Side-chain swaps in an antibody against a helix-turn-helix protein

The target was a DNA-binding helix-turn-helix protein from Eubacteriales, or possibly one domain of it.

Target sequence: MRTIISGVRLCRLKAGLETSEAAELLGIARGTLYKLEQGYLYPSIKLLNRMRKLYKCSADEILNGLNIKESSKVSECSK

Starting antibody Fv, numbered sequentially along each chain: VH: QVQLVQSGGGVVQPGRSLKLSCLASGYTITSHDMNWVKQRPGRGLEWIGRIGPRSDKTHYNQDFKDRFTISRDKSKNTLYLQMNSLRPEDTAVYYCARDTDIYLADWGQGTLVTVSS VL: DIQMTQSPSTLSASVGDRVTITCKASENIYDLLSWYQQKPGKAPKLLIYGASNLQTGVPSRFSGSGSGTDFTLTISSLQPDDFATYYCGQESDAAFTFGQGTKVEVK

Here is the predicted structure of the unmutated complex.
């Protein structure tokens, strides 16, 4: 059920970037970005800052609508 | 109207090489990951590998890593599969496919490769 | 690599039957599973992504469910056009893996 789009995904779509393009520019695997968009991971502070700059969105916009799903983990992009 | 039109198949002898082509239209191949998938006659689908959107970064199924190379020509909007040292078990239909997110959303029509002596 | 196991391998059914195909992943893949349909001599076609979302143009008699390791594709009332082979698929660690396929054939 995907009636709510996360701020991570919405900001990417507004920036006009495909998932793999965005992941490459953010320096993460595309599977990691997709899991972030689906709420299975939270972005690290470093990754959140790169998303802000790449997507030209505020941190609040990016984090909007994110709900931690069961088995979610913090993204590994911090190191 | 994304279209993937494949070419380059045929009958070849064992030990020879063959290069398959996948011409994309309706989008620029640098915007999406592109994949190759193998299907032996009467068998299931087997992922060969893919190439990333802006860079030439590739990922391969270990079974194909030594003999098969994925590349593209951005000026021709064309994806390639170079197959070397072909064996009879490489006889198959080969598909190219474009990703949306992490899913194989758009497929070419397939190219038959027959490796026989 | 994550292994994807489908069952049954072959299924005989009649028009109008409810058809259920299962796919089991060797590890948790969340809901990041896709289903593909392939008719003889044709390319595979994406039916369902994210375990349960119908791709554009796919008839509503198709549905998908599951999360974690156990997934199901259901055809609520089989039509003549639905006799085909069905594959599940998933990506993990940059590698894509298909199930071995389920052939749905005329009873």
């Amino acid at each position: 059920m995907r009636t709510i789009i996360s701020g991570v995904r919405l900001c990417r779509l507004k920036a006009g970037l495909e998932t793999s393009e965005a992941a490459e520019l953010l320096g993460i695997a595309r599977g990691t970005l997709y899991k972030l968009e689906q709420g299975y991971l939270y972005p690290s502070i470093k990754l959140l800052n790169r998303m802000r700059k790449l997507y030209k969105c505020s941190a609040d916009e990016i984090l909007n609508g994110l709900n931690i799903k069961e088995s979610s983990k913090v993204s590994e992009c911090s190191k | 109207q994304v279209q993937l039109v494949q070419s380059g198949g045929g009958v070849v002898q064992p030990g020879r090489s063959l290069k398959l082509s996948c011409l994309a239209s309706g989008y620029t191949i640098t915007s999406h990951d592109m994949n190759w998938v193998k299907q032996r006659p009467g068998r299931g689908l087997e992922w060969i590998g893919r190439i990333g959107p802006r860079s030439d970064k590739t990922h391969y199924n270990q079974d194909f890593k030594d003999r098969f190379t994925i590349s593209r020509d951005k000026s021709k909007n064309t994806l390639y599969l170079q197959m070397n040292s072909l064996r009879p078990e490489d006889t198959a239909v080969y598909y190219c496919a474009r990703d949306t997110d992490i899913y194989l959303a758009d497929w070419g029509q397939g190219t038959l490769v027959t490796v026989s002596s | 690599d994550i292994q994807m196991t489908q069952s049954p391998s072959t299924l005989s059914a009649s028009v109008g039957d409810r058809v259920t195909i299962t796919c089991k992943a060797s590890e948790n893949i969340y809901d990041l599973l896709s289903w593909y349909q392939q008719k003889p001599g044709k390319a595979p076609k994406l039916l369902i992504y994210g375990a349960s979302n119908l791709q554009t143009g796919v008839p509503s008699r198709f549905s998908g469910s599951g999360s974690g390791t156990d997934f199901t594709l259901t055809i609520s009332s089989l039509q003549p056009d639905d006799f085909a082979t069905y594959y599940c698929g998933q990506e993990s660690d940059a590698a894509f893996t298909f199930g071995q396929g389920t052939k749905v054939e005329v009873k």

Every structure and every statement about binding here came from computation rather than experiment.

The first design, VH R54->K/I102->T, ranked far lower than the starting antibody, which remained the template. VH R54 in CDR-H2 had formed a salt bridge with target E21 and a backbone hydrogen bond to target E24, while VH I102 in CDR-H3 had rested against target Y34. Lysine preserves the charge, and threonine is smaller and more polar than isoleucine. The variant could not be placed reliably on the target, so neither swap could be singled out.

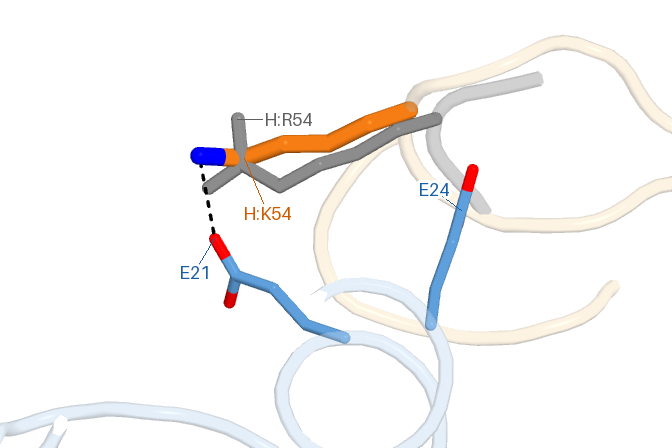
VH R54->K near target E21 and E24, with the old side chain gray, the new one orange and target residues blue. In every panel, a dashed line is a polar contact in that particular model; some don't hold up in repeat predictions, and the text doesn't count them.

VH S31->D/VL A94->N was predicted to boost binding and became the template. VL A94 in CDR-L3 had no lasting contact, whereas asparagine packed against target A29 and hydrogen-bonded to the backbone of target R30. VH 31 only grazed target E18 with either side chain. Nearby, VH P53 took up packing on that glutamate as VH H32 lost its hold. The asparagine's amide, well suited to an exposed backbone, was the likelier source of the gain, although it was not tested alone.

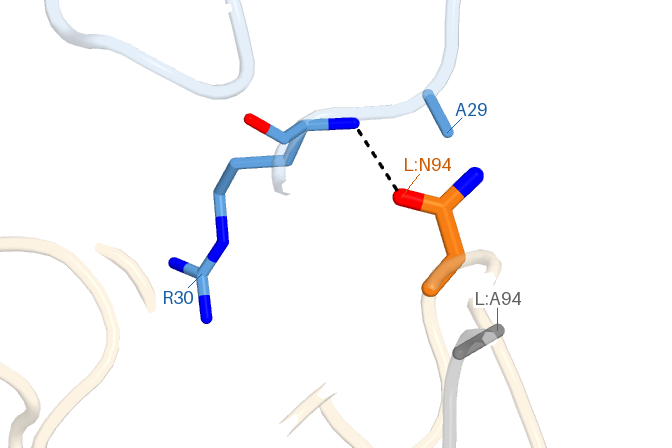
VL A94->N beside target A29 and R30.

VH R54->N/VL Y30->F underperformed the template in silico. At VH 54, packing and a salt bridge with target E21 gave way to a neutral hydrogen bond. In CDR-L1, phenylalanine lay against target K35 and Y40 just as tyrosine had. The change at target E21 was the more visible one, but a cost from removing the tyrosine hydroxyl could not be excluded.

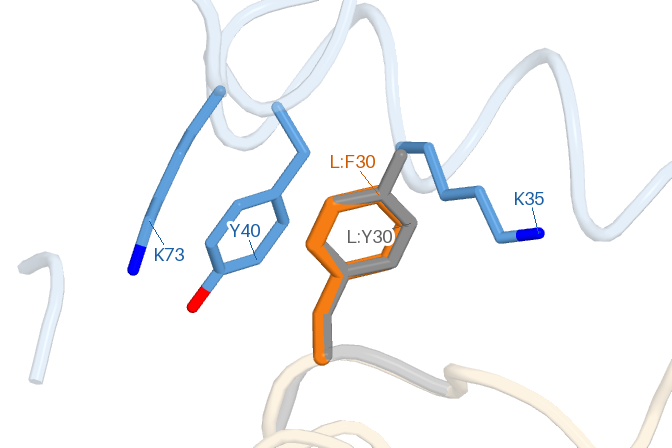
VL Y30->F with target K35, Y40 and K73, the old binder laid onto the new pose.

With VH S55->A/I102->F, the design ranked lower. VH 55 made no persistent contact before or after, and phenylalanine at VH 102 met target R30 and Y34 as isoleucine had. Its neighbor VH D101, however, lost its salt bridge to target R9, its backbone hydrogen bond to target R30 and its packing on target Y34. The larger ring may have pushed CDR-H3 out of position.

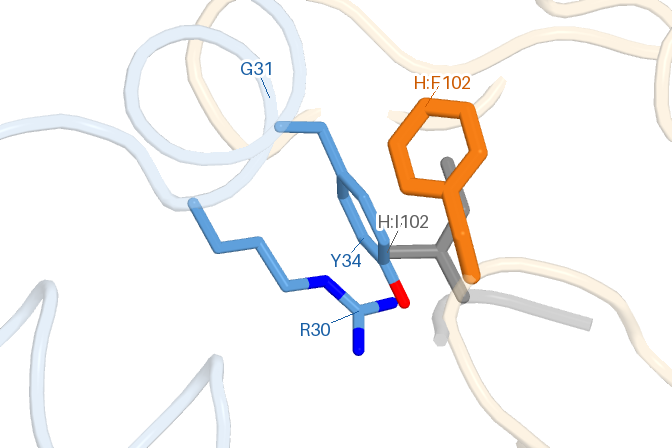
VH I102->F among target R30, G31 and Y34.

VH D33->E/I102->V was predicted to diminish binding sharply. VH D33 in CDR-H1 had hydrogen-bonded to target S20 and paired with the charge of target R30, while VH I102 packed on target R30 and Y34. Each swap changed a side chain by just one carbon, yet no convincing complex emerged. One or both positions seemed to depend on exact length as well as chemical class.

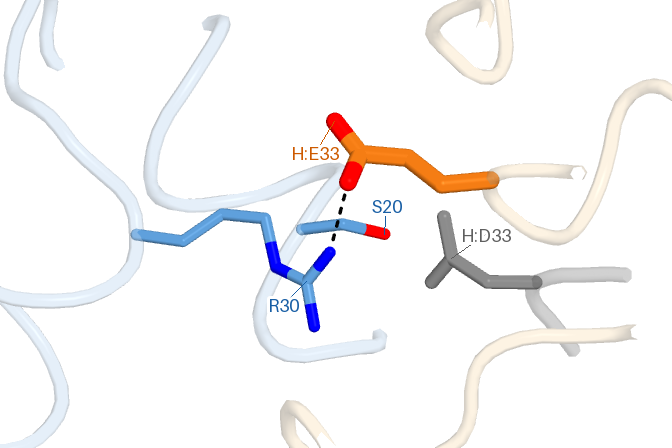
VH D33->E near target S20 and R30.

The design carrying VH R50->S/D99->S ranked lower than the template. VH R50 had packed against target R30 despite their like charges, and VH D99 had formed a salt bridge with that same arginine. The serines were short and neutral, leaving VH 50 out of contact and VH 99 only brushing it. Any relief from repulsion apparently failed to repay the lost packing and charge pairing.

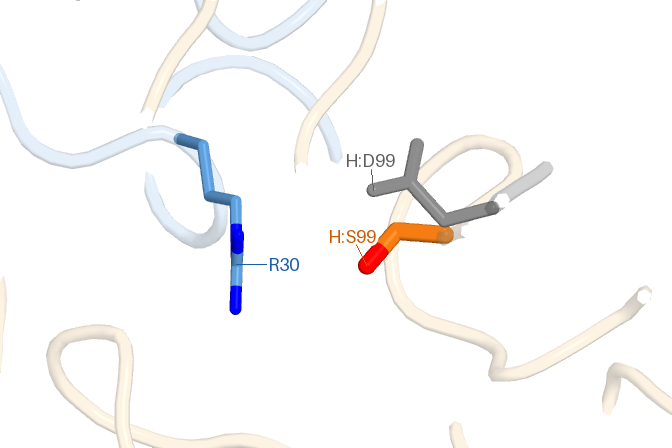
VH D99->S beside target R30.

VH D99->W/VL E91->K underperformed by a wide margin in silico and yielded no dependable pose. Both original residues had formed salt bridges with target R30, one from CDR-H3 and the other from CDR-L3. Putting a bulky ring and a positive charge in their place probably spoiled the acidic pocket around that arginine.

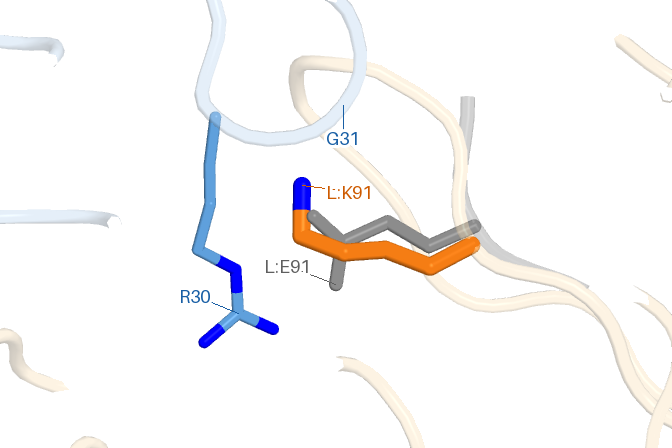
VL E91->K near target R30 and G31, the variant laid onto the earlier design's pose.

VH T30->S/H32->K ranked higher and was adopted as the template. VH 30 stayed clear of the target with either residue. At VH 32, a histidine that scarcely reached target E18 became a lysine that formed a salt bridge with it. A long, flexible, positive side chain suits a glutamate on a loop, and this pairing plausibly explained the gain, even though VH Y103 slipped away from target Y34.

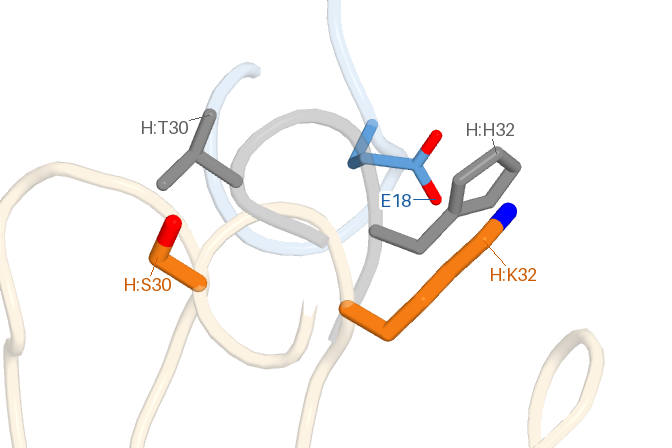
VH H32->K and T30->S, with target E18.

VH R54->K/I102->P was predicted to diminish binding. Lysine kept the packing and salt bridge with target E21, and proline still touched target Y34. Next door, VH D101 gained a hydrogen bond to target T19 but stopped packing on target Y34. Proline restricts the backbone and might have reshaped CDR-H3, though these small contact changes offered no clear explanation.

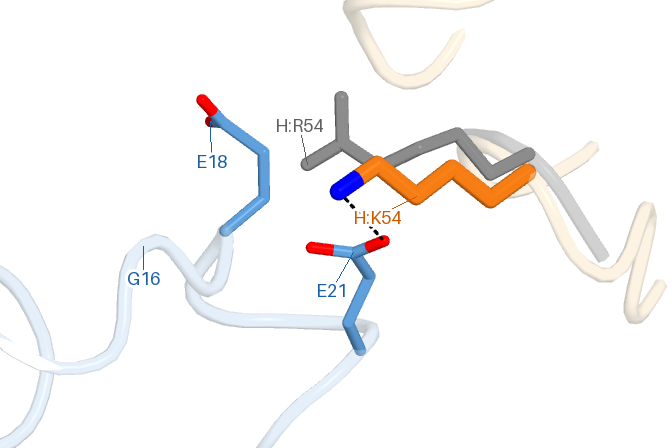
VH R54->K with target G16, E18 and E21.

VH G52->P/I102->L also ranked lower. VH 52 in CDR-H2 was only marginally in touch with target S20 before and after. Leucine at VH 102 kept the packing on target Y34 and reached target R30 as well, so the contacts did not account for the decline. Backbone strain from proline or the different branching of leucine might have been responsible.

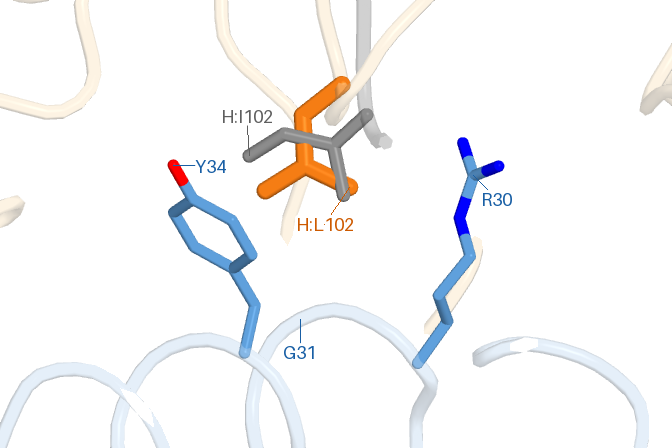
VH I102->L among target R30, G31 and Y34.

VH Y103->W/VL D31->I outperformed the template in silico and replaced it. Tryptophan packed on target Y34, which the tyrosine had been only skimming. In CDR-L1, isoleucine gave up the aspartate's hydrogen bond to target Y40 but packed against both target Y34 and Y40. VH D101 and I102 also gained contact with target T19, and VH K32 packed on target E18. The two target tyrosines appeared to favor broad nonpolar cover, although the swaps' separate shares were unknown.

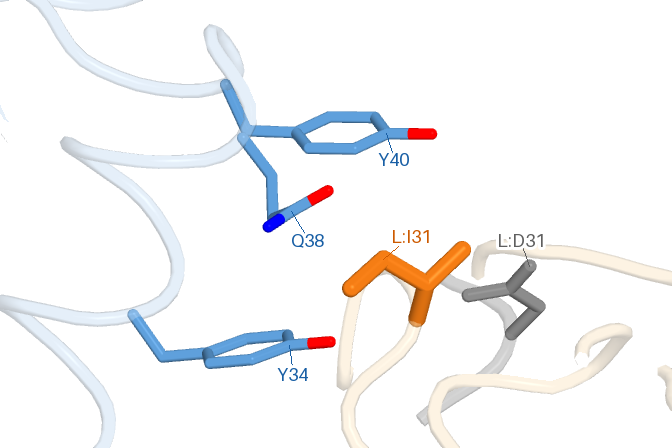
VL D31->I with target Y34, Q38 and Y40.

VH R54->G/K57->Q ranked about level with the template, which was kept. Glycine gave up the salt bridge and packing at target E21, and VH P53 also lost its packing there. Glutamine at VH 57 retained the lysine's packing on target E24 and added a hydrogen bond. Either that bond offset the loss, or the salt bridge mattered less than the earlier swaps at VH 54 might have suggested.

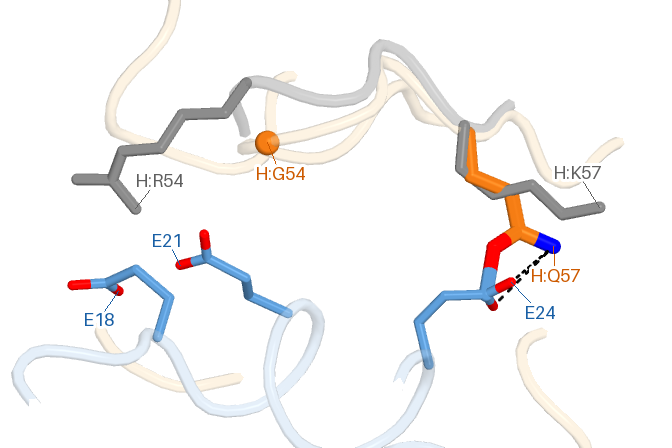
VH R54->G and K57->Q near target E18, E21 and E24.

A steep drop in predicted binding followed VH P53->R/D101->I, and the model found no trustworthy pose. VH P53 had packed on target E18 and E21. VH D101 had formed a salt bridge with target R9, hydrogen-bonded to target T19 and packed on target Y34. Isoleucine can supply neither polar interaction, which was a likely cost, and replacing a rigid proline with arginine may also have unsettled CDR-H2.

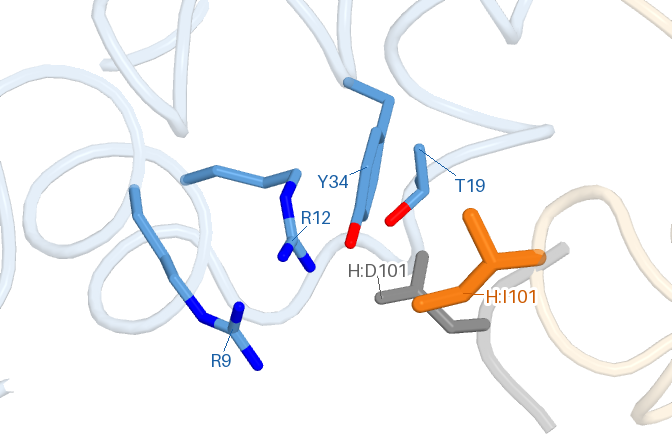
VH D101->I with target R9, R12, T19 and Y34.

VH I102->Y/VL I31->W ranked far lower, again without a credible complex. VH I102 had fitted among target T19, R30 and Y34, with a backbone hydrogen bond to target R30, while VL I31 covered target Y34 and Y40. Both swaps brought large rings to positions already in close contact around target Y34, so crowding was a reasonable inference.

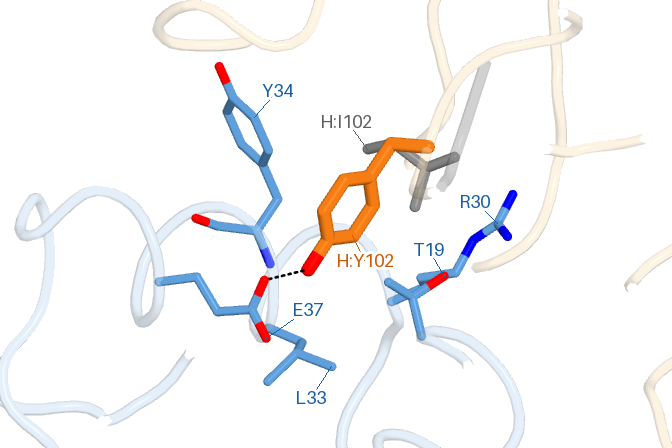
VH I102->Y among target T19, R30, L33, Y34 and E37.

In silico, VH D101->Y/I102->S underperformed badly. Tyrosine packed on target T19 and Y34 and hydrogen-bonded to target E37, but the salt bridge to target R9 and the hydrogen bond to target T19 were gone. Serine hardly reached target R30 and lost the isoleucine's packing. VH K32 and VL L32 also shed packing on target E18 and G31, respectively. The new contacts apparently could not replace a matched charge and a snug hydrophobic neighbor.

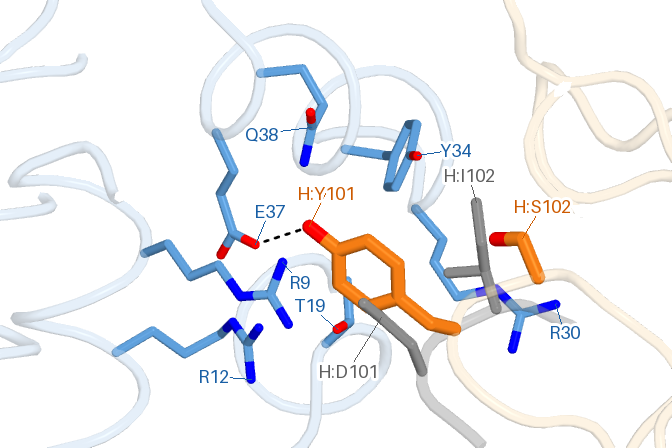
VH D101->Y and I102->S with target R9, R12, T19, R30, Y34, E37 and Q38.

VH K57->R/VL L32->I was predicted to diminish binding. Arginine added a salt bridge to the existing packing on target E24, and isoleucine met target G31, Y34 and K35 as leucine had. The only contact lost was the packing of VH K32 on target E18, leaving the outcome largely unexplained. An extra salt bridge did not guarantee a higher rank.

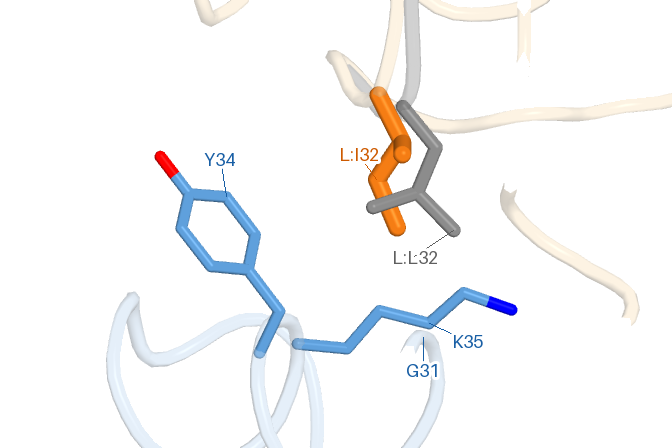
VL L32->I against target G31, Y34 and K35.

VH D31->R/VL I31->S ranked lower than the template. Arginine at VH 31 remained at the fringe of target E18 and formed no salt bridge, while VH R54 lost its own to target E21. Serine at VL 31 hydrogen-bonded to target Y40 and packed on it, much like the original aspartate, but no longer covered target Y34. This was consistent with a preference for a medium-sized hydrophobic residue there.

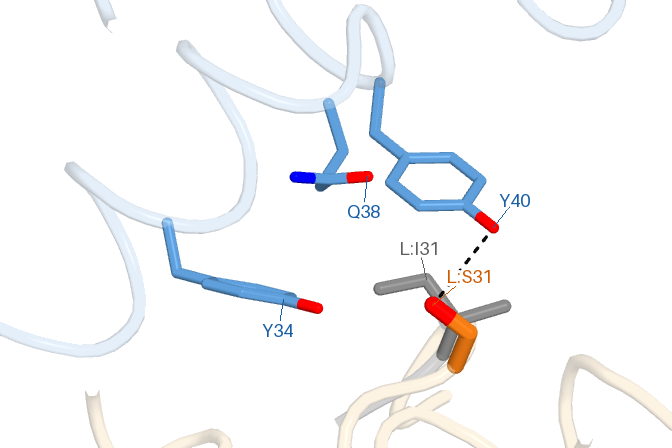
VL I31->S with target Y34, Q38 and Y40.

The best design overall was the template established by VH Y103->W/VL D31->I, which also carried VH T30->S/S31->D/H32->K and VL A94->N. It ranked far higher than the starting antibody, and its interface was predicted with confidence.

Final sequences: VH: QVQLVQSGGGVVQPGRSLKLSCLASGYTISDKDMNWVKQRPGRGLEWIGRIGPRSDKTHYNQDFKDRFTISRDKSKNTLYLQMNSLRPEDTAVYYCARDTDIWLADWGQGTLVTVSS VL: DIQMTQSPSTLSASVGDRVTITCKASENIYILLSWYQQKPGKAPKLLIYGASNLQTGVPSRFSGSGSGTDFTLTISSLQPDDFATYYCGQESDNAFTFGQGTKVEVK

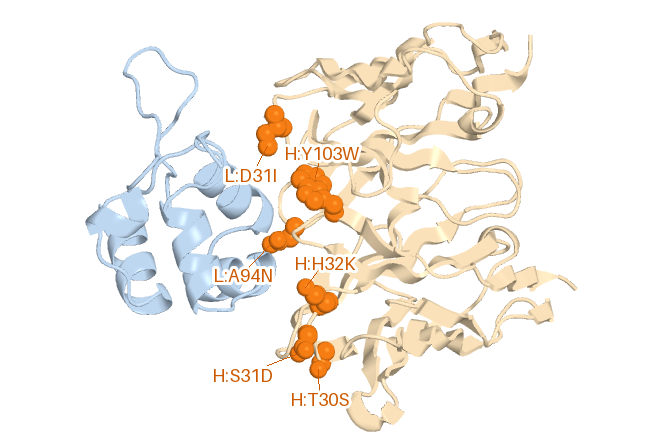
The whole final complex, with the target pale blue, the binder pale orange and side chains that differ from the start as orange spheres.

The predictions favored an acidic pocket for target R30, built from VH D33, VH D99 and VL E91, with VL N94 bonding to its backbone. They also favored an aspartate at VH 101 for target R9 and T19, and a lysine at VH 32 for target E18. Around target Y34, K35 and Y40, they preferred fitted nonpolar and aromatic side chains: VH I102 and W103, and VL Y30, I31 and L32. The CDR-H2 contacts with target E21 and E24 allowed some trading without a predicted penalty.

The changes to avoid, by these predictions, were removing or lengthening the acids around target R30, making VH 101 uncharged, and making VL 31 either small and polar or very bulky. Every design that replaced VH I102 also ranked lower, whether the new side chain was smaller, larger or the same size. Because swaps always came in pairs, these preferences remained inferences about any single position.